Side-chain changes in a minibinder for an archaeal DUF120 protein

The site on this DUF120 domain-containing protein from a Candidatus Bathyarchaeota archaeon poses a problem of mixed chemistry. A binder must cover leucines, prolines and aromatic rings on strands, loops and short helices, while accommodating backbone polar groups and a charged arginine. The effects reported here, structures and outcomes alike, come from computational prediction and may not hold for real binding.

Target sequence: MHFKYSRYTTLYGLIVSGRGVASKFTSYRWFKEFIRDRFGFTPTPGTLNILLAPRSSIILQKILSNPNLGVKLEPPEGFKPAVLFKASILGVPSALVHPIIEGRRIELAEFVSPVNFRRSFNLKDLTPILVQLDIDK

Starting binder, 71 residues in three helices: MSAREKFEKLLKELKKLENEFSKKGSKKILKALEKVYKDISEVAKELKKSGDIDFMVNQLSKIQAEAEKEQ

Co-folded model of the target and the binder:
Amino acid sequence: MHFKYSRYTTLYGLIVSGRGVASKFTSYRWFKEFIRDRFGFTPTPGTLNILLAPRSSIILQKILSNPNLGVKLEPPEGFKPAVLFKASILGVPSALVHPIIEGRRIELAEFVSPVNFRRSFNLKDLTPILVQLDIDK
Amino acid sequence: MSAREKFEKLLKELKKLENEFSKKGSKKILKALEKVYKDISEVAKELKKSGDIDFMVNQLSKIQAEAEKEQ
Repeated sequence: MHFKYSRYTTLYGLIVSGRGVASKFTSYRWFKEFIRDRFGFTPTPGTLNILLAPRSSIILQKILSNPNLGVKLEPPEGFKPAVLFKASILGVPSALVHPIIEGRRIELAEFVSPVNFRRSFNLKDLTPILVQLDIDK
Repeated sequence: MSAREKFEKLLKELKKLENEFSKKGSKKILKALEKVYKDISEVAKELKKSGDIDFMVNQLSKIQAEAEKEQ
């Protein structure tokens, strides 16, 4: 087993409903292949959307401001570029997907996962959720 | 106990269980997490009816700050 000395941070938030920008990516084969290749899982359709607590939003903003962090997604024509980070939610390998869009609210974070958390864990809107974010590549 | 007090108590329990799960994931801890998630979801529904999303997000920041000081 390979032990990793990567830097981890915990993000805190509330589960929210709504269509995010990254959720559109999840129905396409090119995106599923990208996630499988770079993150080691096949995402289910849709995203888990989280309204980040103010302290977590500040932490994520700092992480996103560092161009040396994250996995860059250069998509086909018609799609926005994104930066991604490895994450863990309830022990399930996941990924933060942050589309590069002018005016995007950082506190509205989108995650892809191999499971549908709402269904698999019966998670409802406004349920608190903790996300371990791996800021190492 | 008020909905706000229940939320605070359950959030502290959630943080504790998440910390234990991150150190050594087990089915027993995961089942405890699932129960806490179910309970806190019911309380969150009550707080939503009173229009108090700001209370919930501020409590998350507060408990996050406390966790960071304990590290």

Each step alters the parent sequence, meaning the best design so far. Changed positions always belong to the binder.

Step 1 makes L11D/E34D. L11 in helix 1 rests against target P128, and E34 in helix 2 against target F121. The variant is far inferior by the score and is discarded. No reliable bound pose emerges. Aspartate is short, charged and poor at forming helices, so it plausibly suits neither nonpolar contact, though the two effects cannot be separated.

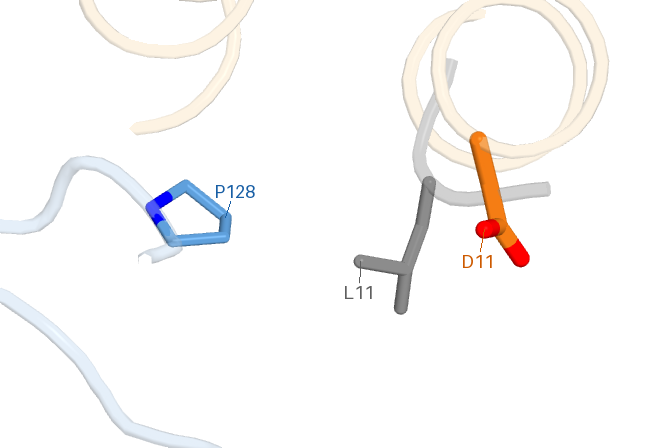
L11D near target P128, overlaid on the parent pose, with the old side chain gray, the new one orange and target residues blue. Each close-up shows one of several predicted models, with close polar atoms joined by dashes; only those that persist from model to model count as bonds in the text.

Step 2 tries I53L/E68Y in helix 3, where I53 touches target L126 and E68 forms a salt bridge with target R55. Predicted binding is greatly reduced, and the parent stays. The variant's placement is uncertain. Tyrosine cannot supply the charge pairing, a possible cause, but the differently shaped leucine may also contribute.

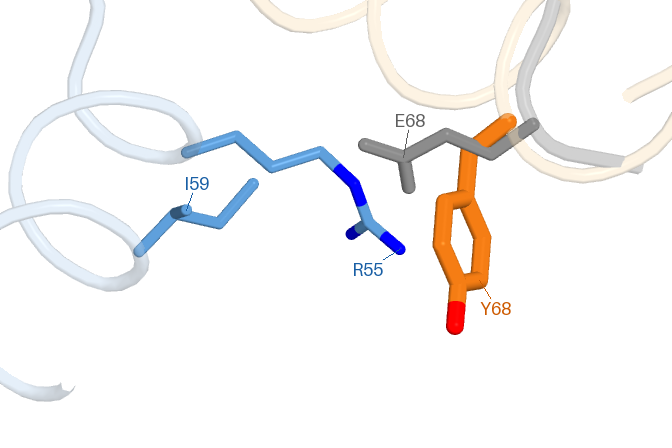
E68Y with target R55 and I59, overlaid on the parent pose.

Step 3 is S41T alone. This helix 2 serine lies against target K124 and hydrogen-bonds to target T127. The change is predicted to weaken binding sharply and is dropped. No dependable pose remains. Since threonine keeps the hydroxyl, its extra methyl group probably crowds the site or sits poorly in the helix.

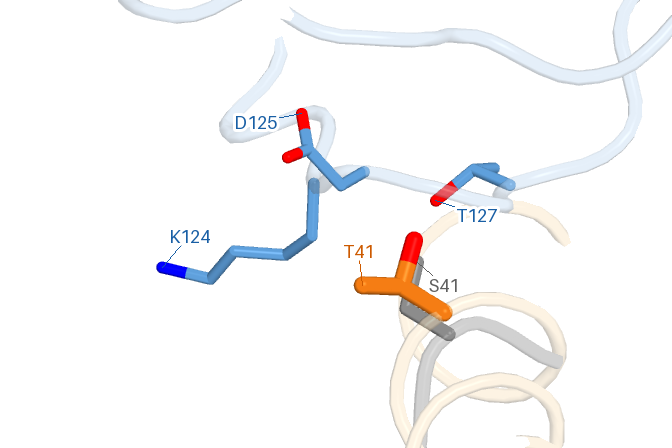
S41T with target K124, D125 and T127, overlaid on the parent pose.

Step 4 combines M56F, at a helix 3 contact with target L126, and E68K, at the salt bridge to target R55. The pair underperforms badly in silico and is not kept. The complex is not confidently modelled. Lysine would put like charges together, and a rigid phenyl ring may not fit where flexible methionine does.

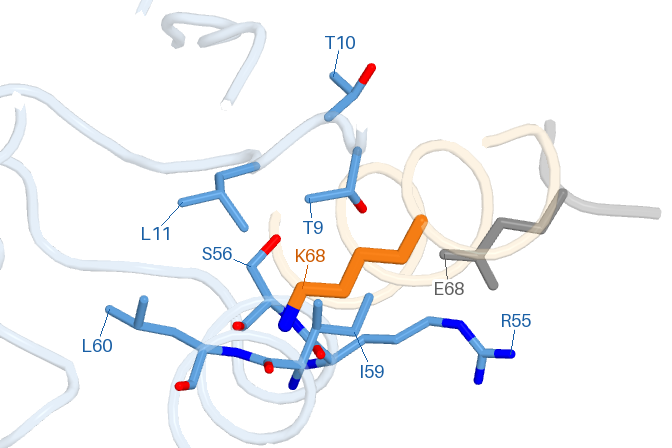
E68K with nearby target residues including R55, S56 and I59, overlaid on the parent pose.

Step 5 introduces L33K/A65E. L33 in helix 2 meets target L90, and A65 in helix 3 meets target R55. Predicted binding is improved, and both changes enter the parent sequence. K33 only grazes target L90, which binder F21 also leaves, while E65 lies against target R55. An acid near that arginine may be electrostatically favorable, although no new salt bridge appears and neither change is tested alone.

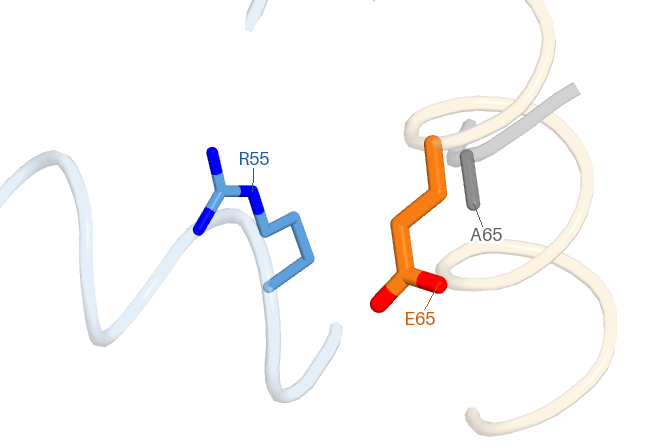
A65E beside target R55.

Step 6 makes A44S/V57M. A44 in helix 2 contacts target L126, and V57 in helix 3 contacts target L14 and P54. This variant is superior by the score and becomes the parent. S44 keeps its contact and adds a hydrogen bond to the backbone of target L126. M57 spreads across target L14, L51, L52 and A53, and binder L60 also reaches target A53. Fuller coverage of this nonpolar patch, the added hydrogen bond or both could explain the gain.

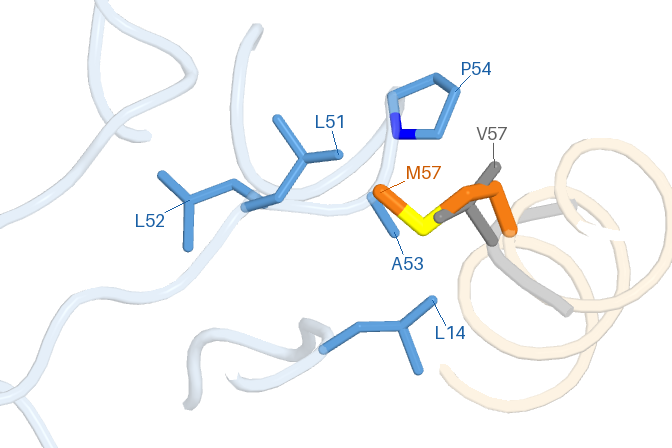
V57M with target L14, L51, L52, A53 and P54.

Step 7 tests L14A/E18V/M56R. Binder L14 and E18, both in helix 1, lie on target L130, while M56 now touches target L14. Together the changes are predicted to diminish binding severely, so none is retained. The binder has no well-defined pose. Alanine removes nonpolar bulk, valine is a weak helix former and arginine brings charge to a leucine contact; any of these could be responsible.

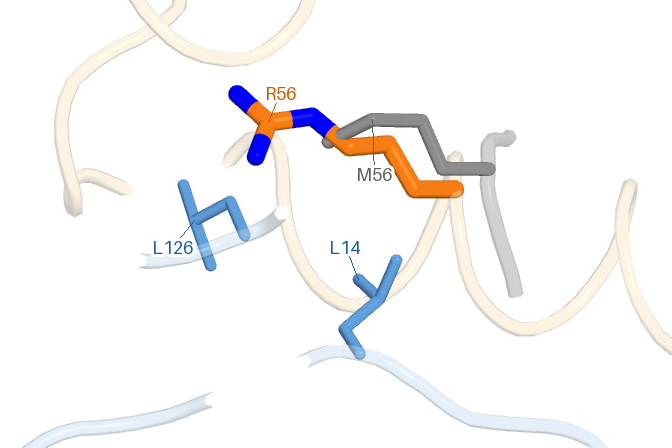
M56R with target L14 and L126.

Step 8 applies M56H/L60F/E68K to helix 3. M56 touches target L14, binder L60 covers target Y12, G13, L14 and A53, and E68 pairs with target R55. The parent is far superior by the score and stands. The prediction settles on no pose for the variant. Two rings may be hard to fit against the target strand, and the charge reversal again faces arginine.

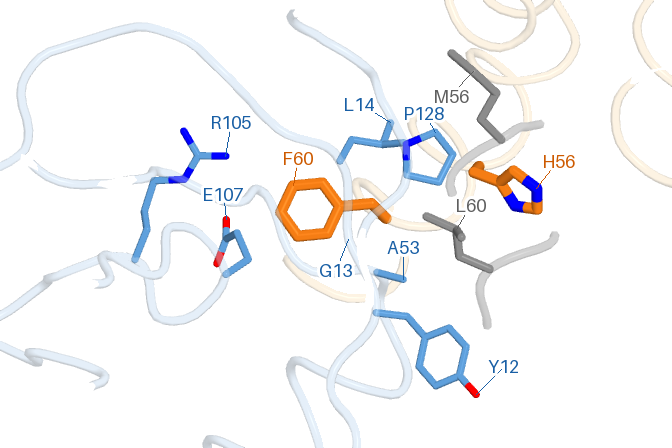
L60F and M56H near target Y12, G13, L14 and P128, overlaid on the parent pose.

Step 9 makes Y37V/Q64Y. Y37 in helix 2 spans target L90, L123, T127 and I129. Q64 in helix 3 contacts target Y12, R55 and S56, hydrogen-bonding to the S56 side chain and the T10 and S56 backbones. Predicted binding is much reduced, and the variant is set aside. V37 reaches only target L123, while Y64 meets target Y12 and L130 without those hydrogen bonds. Binder F21 and L60 each lose a contact, and S61 loses its bond to the target R55 backbone. Valine may be too short, and tyrosine bulky enough to displace helix 3.

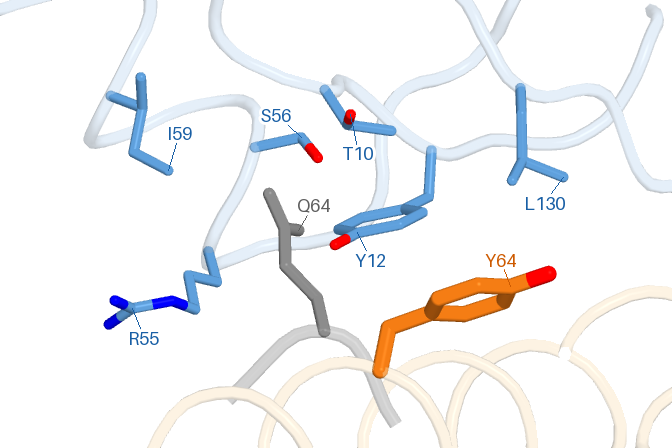
Q64Y with target T10, Y12, R55, S56, I59 and L130.

Step 10 brings in E18D/F21Y/L30Y. E18 touches target L130, F21 in helix 1 touches target G91, and L30 in helix 2 has no persistent target contact. Predicted binding is essentially unchanged, so the parent is retained. D18 still meets target L130, Y21 loses regular contact, and Y30 finds target F121. The new aromatic contact may offset the lost one, or both may matter little.

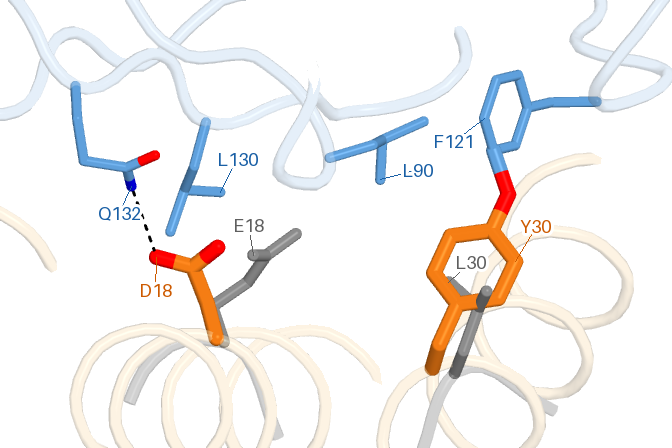
E18D and L30Y with target L90, F121, L130 and Q132.

Step 11 is Q64L alone, replacing the glutamine that hydrogen-bonds to target T10 and S56. It is predicted to weaken binding greatly and is rejected. No trustworthy pose results. A branched, nonpolar side chain probably fits poorly so close to polar target backbone.

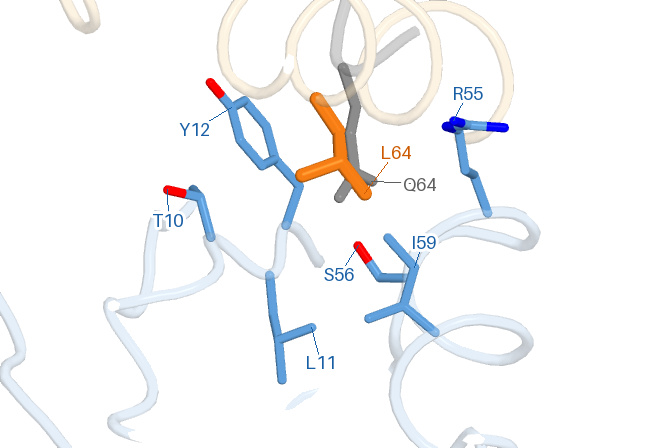
Q64L with target T10, Y12, R55, S56 and I59.

Step 12 pairs F7L, at a helix 1 contact with target P128, and E68D, at the salt bridge to target R55. The variant underperforms by a wide margin in silico and goes no further. L7 scarcely reaches the proline, while D68 keeps the salt bridge. Binder L11, M56 and L60 gain contact with target P128, but S44 and S61 lose their hydrogen bonds to target backbone and binder L60 leaves target A53. A smaller cover for the proline, or a shorter link to the arginine, may shift the whole bundle.

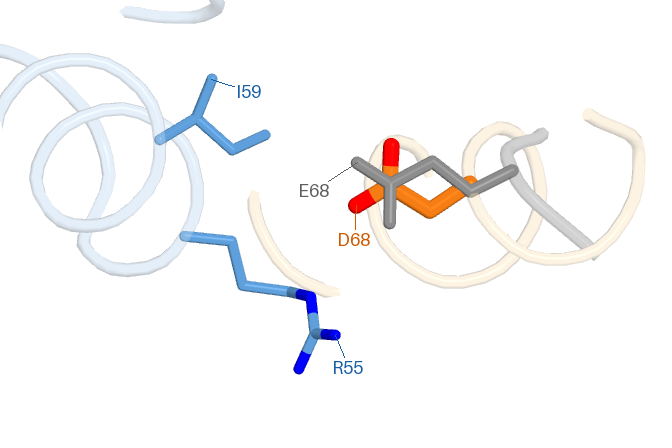
E68D with target R55 and I59.

Step 13 makes Q64A, again replacing the glutamine that contacts target Y12 and R55 and bonds to target T10 and S56. The change is predicted to boost binding and is carried forward. A64 touches target Y12 and R55 with no hydrogen bonds. Binder S61, A67 and E68 gain contacts with target P54, Y12 and I59 respectively, although binder L60 leaves target A53. The glutamine's bonds are thus dispensable. Taken with leucine and tyrosine, this suggests a tight space, where a small residue lets helix 3 settle closer.

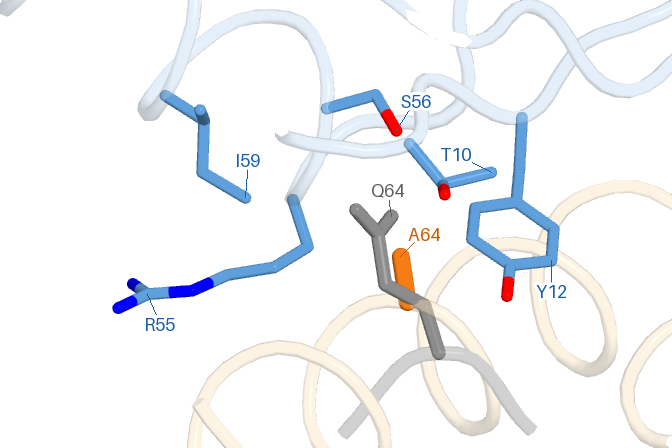
Q64A with target T10, Y12, R55, S56 and I59.

Step 14 introduces S22H/S26D/Y37Q. S22 in helix 1 brushes target Q132, and S26, in a loop, has no lasting target contact. Y37 now touches target L90 and I129 and hydrogen-bonds to the target L130 backbone. The variant outperforms the parent in silico and replaces it. H22 lies against target Y8 and Q132, hydrogen-bonding to the latter, while D26 stays clear. Q37 contacts target L90 and L123 and bonds to the target P128 backbone. Binder L60 gains target P128, and S41 loses its bond to target T127. Histidine's reach and glutamine's slim, polar shape may both help, but their shares are unknown.

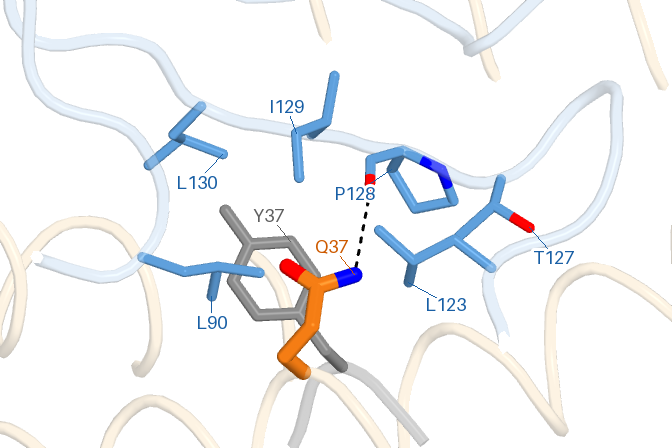
Y37Q with target L90, L123, T127, P128, I129 and L130.

Step 15 is K48P, at a helix 2 lysine that leans on target L126. The result is far inferior by the score, and lysine stays. P48 holds no stable target contact. Binder M56 gains target P128, but distant E18 loses its contacts with target L130 and Q132. Proline lacks both lysine's reach and a backbone NH, so it probably distorts the helix and shifts the binder.

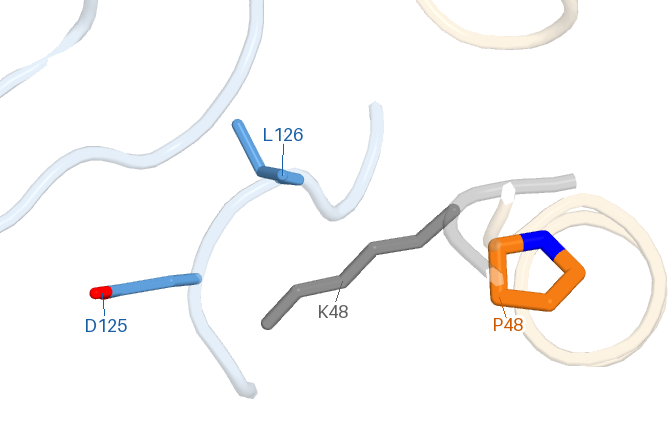
K48P with target D125 and L126.

Step 16 makes E18Q/S61D. E18 contacts target L130 and Q132, hydrogen-bonding to the latter through both side chain and backbone. S61 in helix 3 touches target P54 and bonds to the target R55 backbone. Predicted binding is about the same, and the parent remains. Q18 keeps only target L130, whereas D61 preserves both of serine's interactions. Binder M57 gains target P54, and E65 leaves target R55. The bonds from E18 may be worth little, or their loss may be offset.

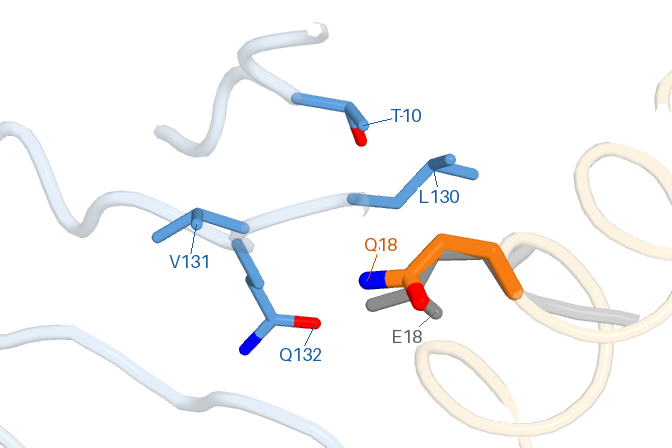
E18Q with target T10, L130, V131 and Q132.

The best design overall comes from step 14 and carries S22H/S26D/L33K/Y37Q/A44S/V57M/Q64A/A65E. It is far superior to the start by the score, and its interface is predicted with confidence.

Final sequence: MSAREKFEKLLKELKKLENEFHKKGDKKILKAKEKVQKDISEVSKELKKSGDIDFMMNQLSKIAEEAEKEQ

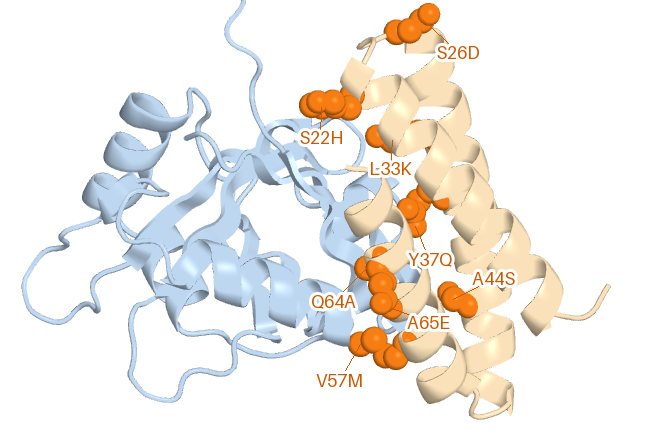
The final complex, with the target pale blue, the binder pale orange and side chains that differ from the start as orange spheres.

The predictions favor a nonpolar center: binder F7 and I40 on target P128, binder L14 on target L130, binder I53 and the K48 side chain on target L126, and binder M56, M57 and L60 around target L14. Long, flexible methionine appears to suit position 57. The clearest preference is for a small side chain at binder position 64, where alanine helps seat helix 3 against target Y12 and R55.

Around that center, the favored design offers polar partners: Q37 for the target P128 backbone, H22 for target Q132, a hydrogen-bond acceptor at 61 for the target R55 backbone, and glutamates at 65 and 68 near that arginine. Binder positions 18, 21 and 30 appear more tolerant. Single changes argue against threonine at 41, proline at 48 and leucine at 64. Less certainly, because they come in combinations, the predictions disfavor shrinking binder F7 or L14, charging L11, putting rings at 56 or 60, and replacing E68.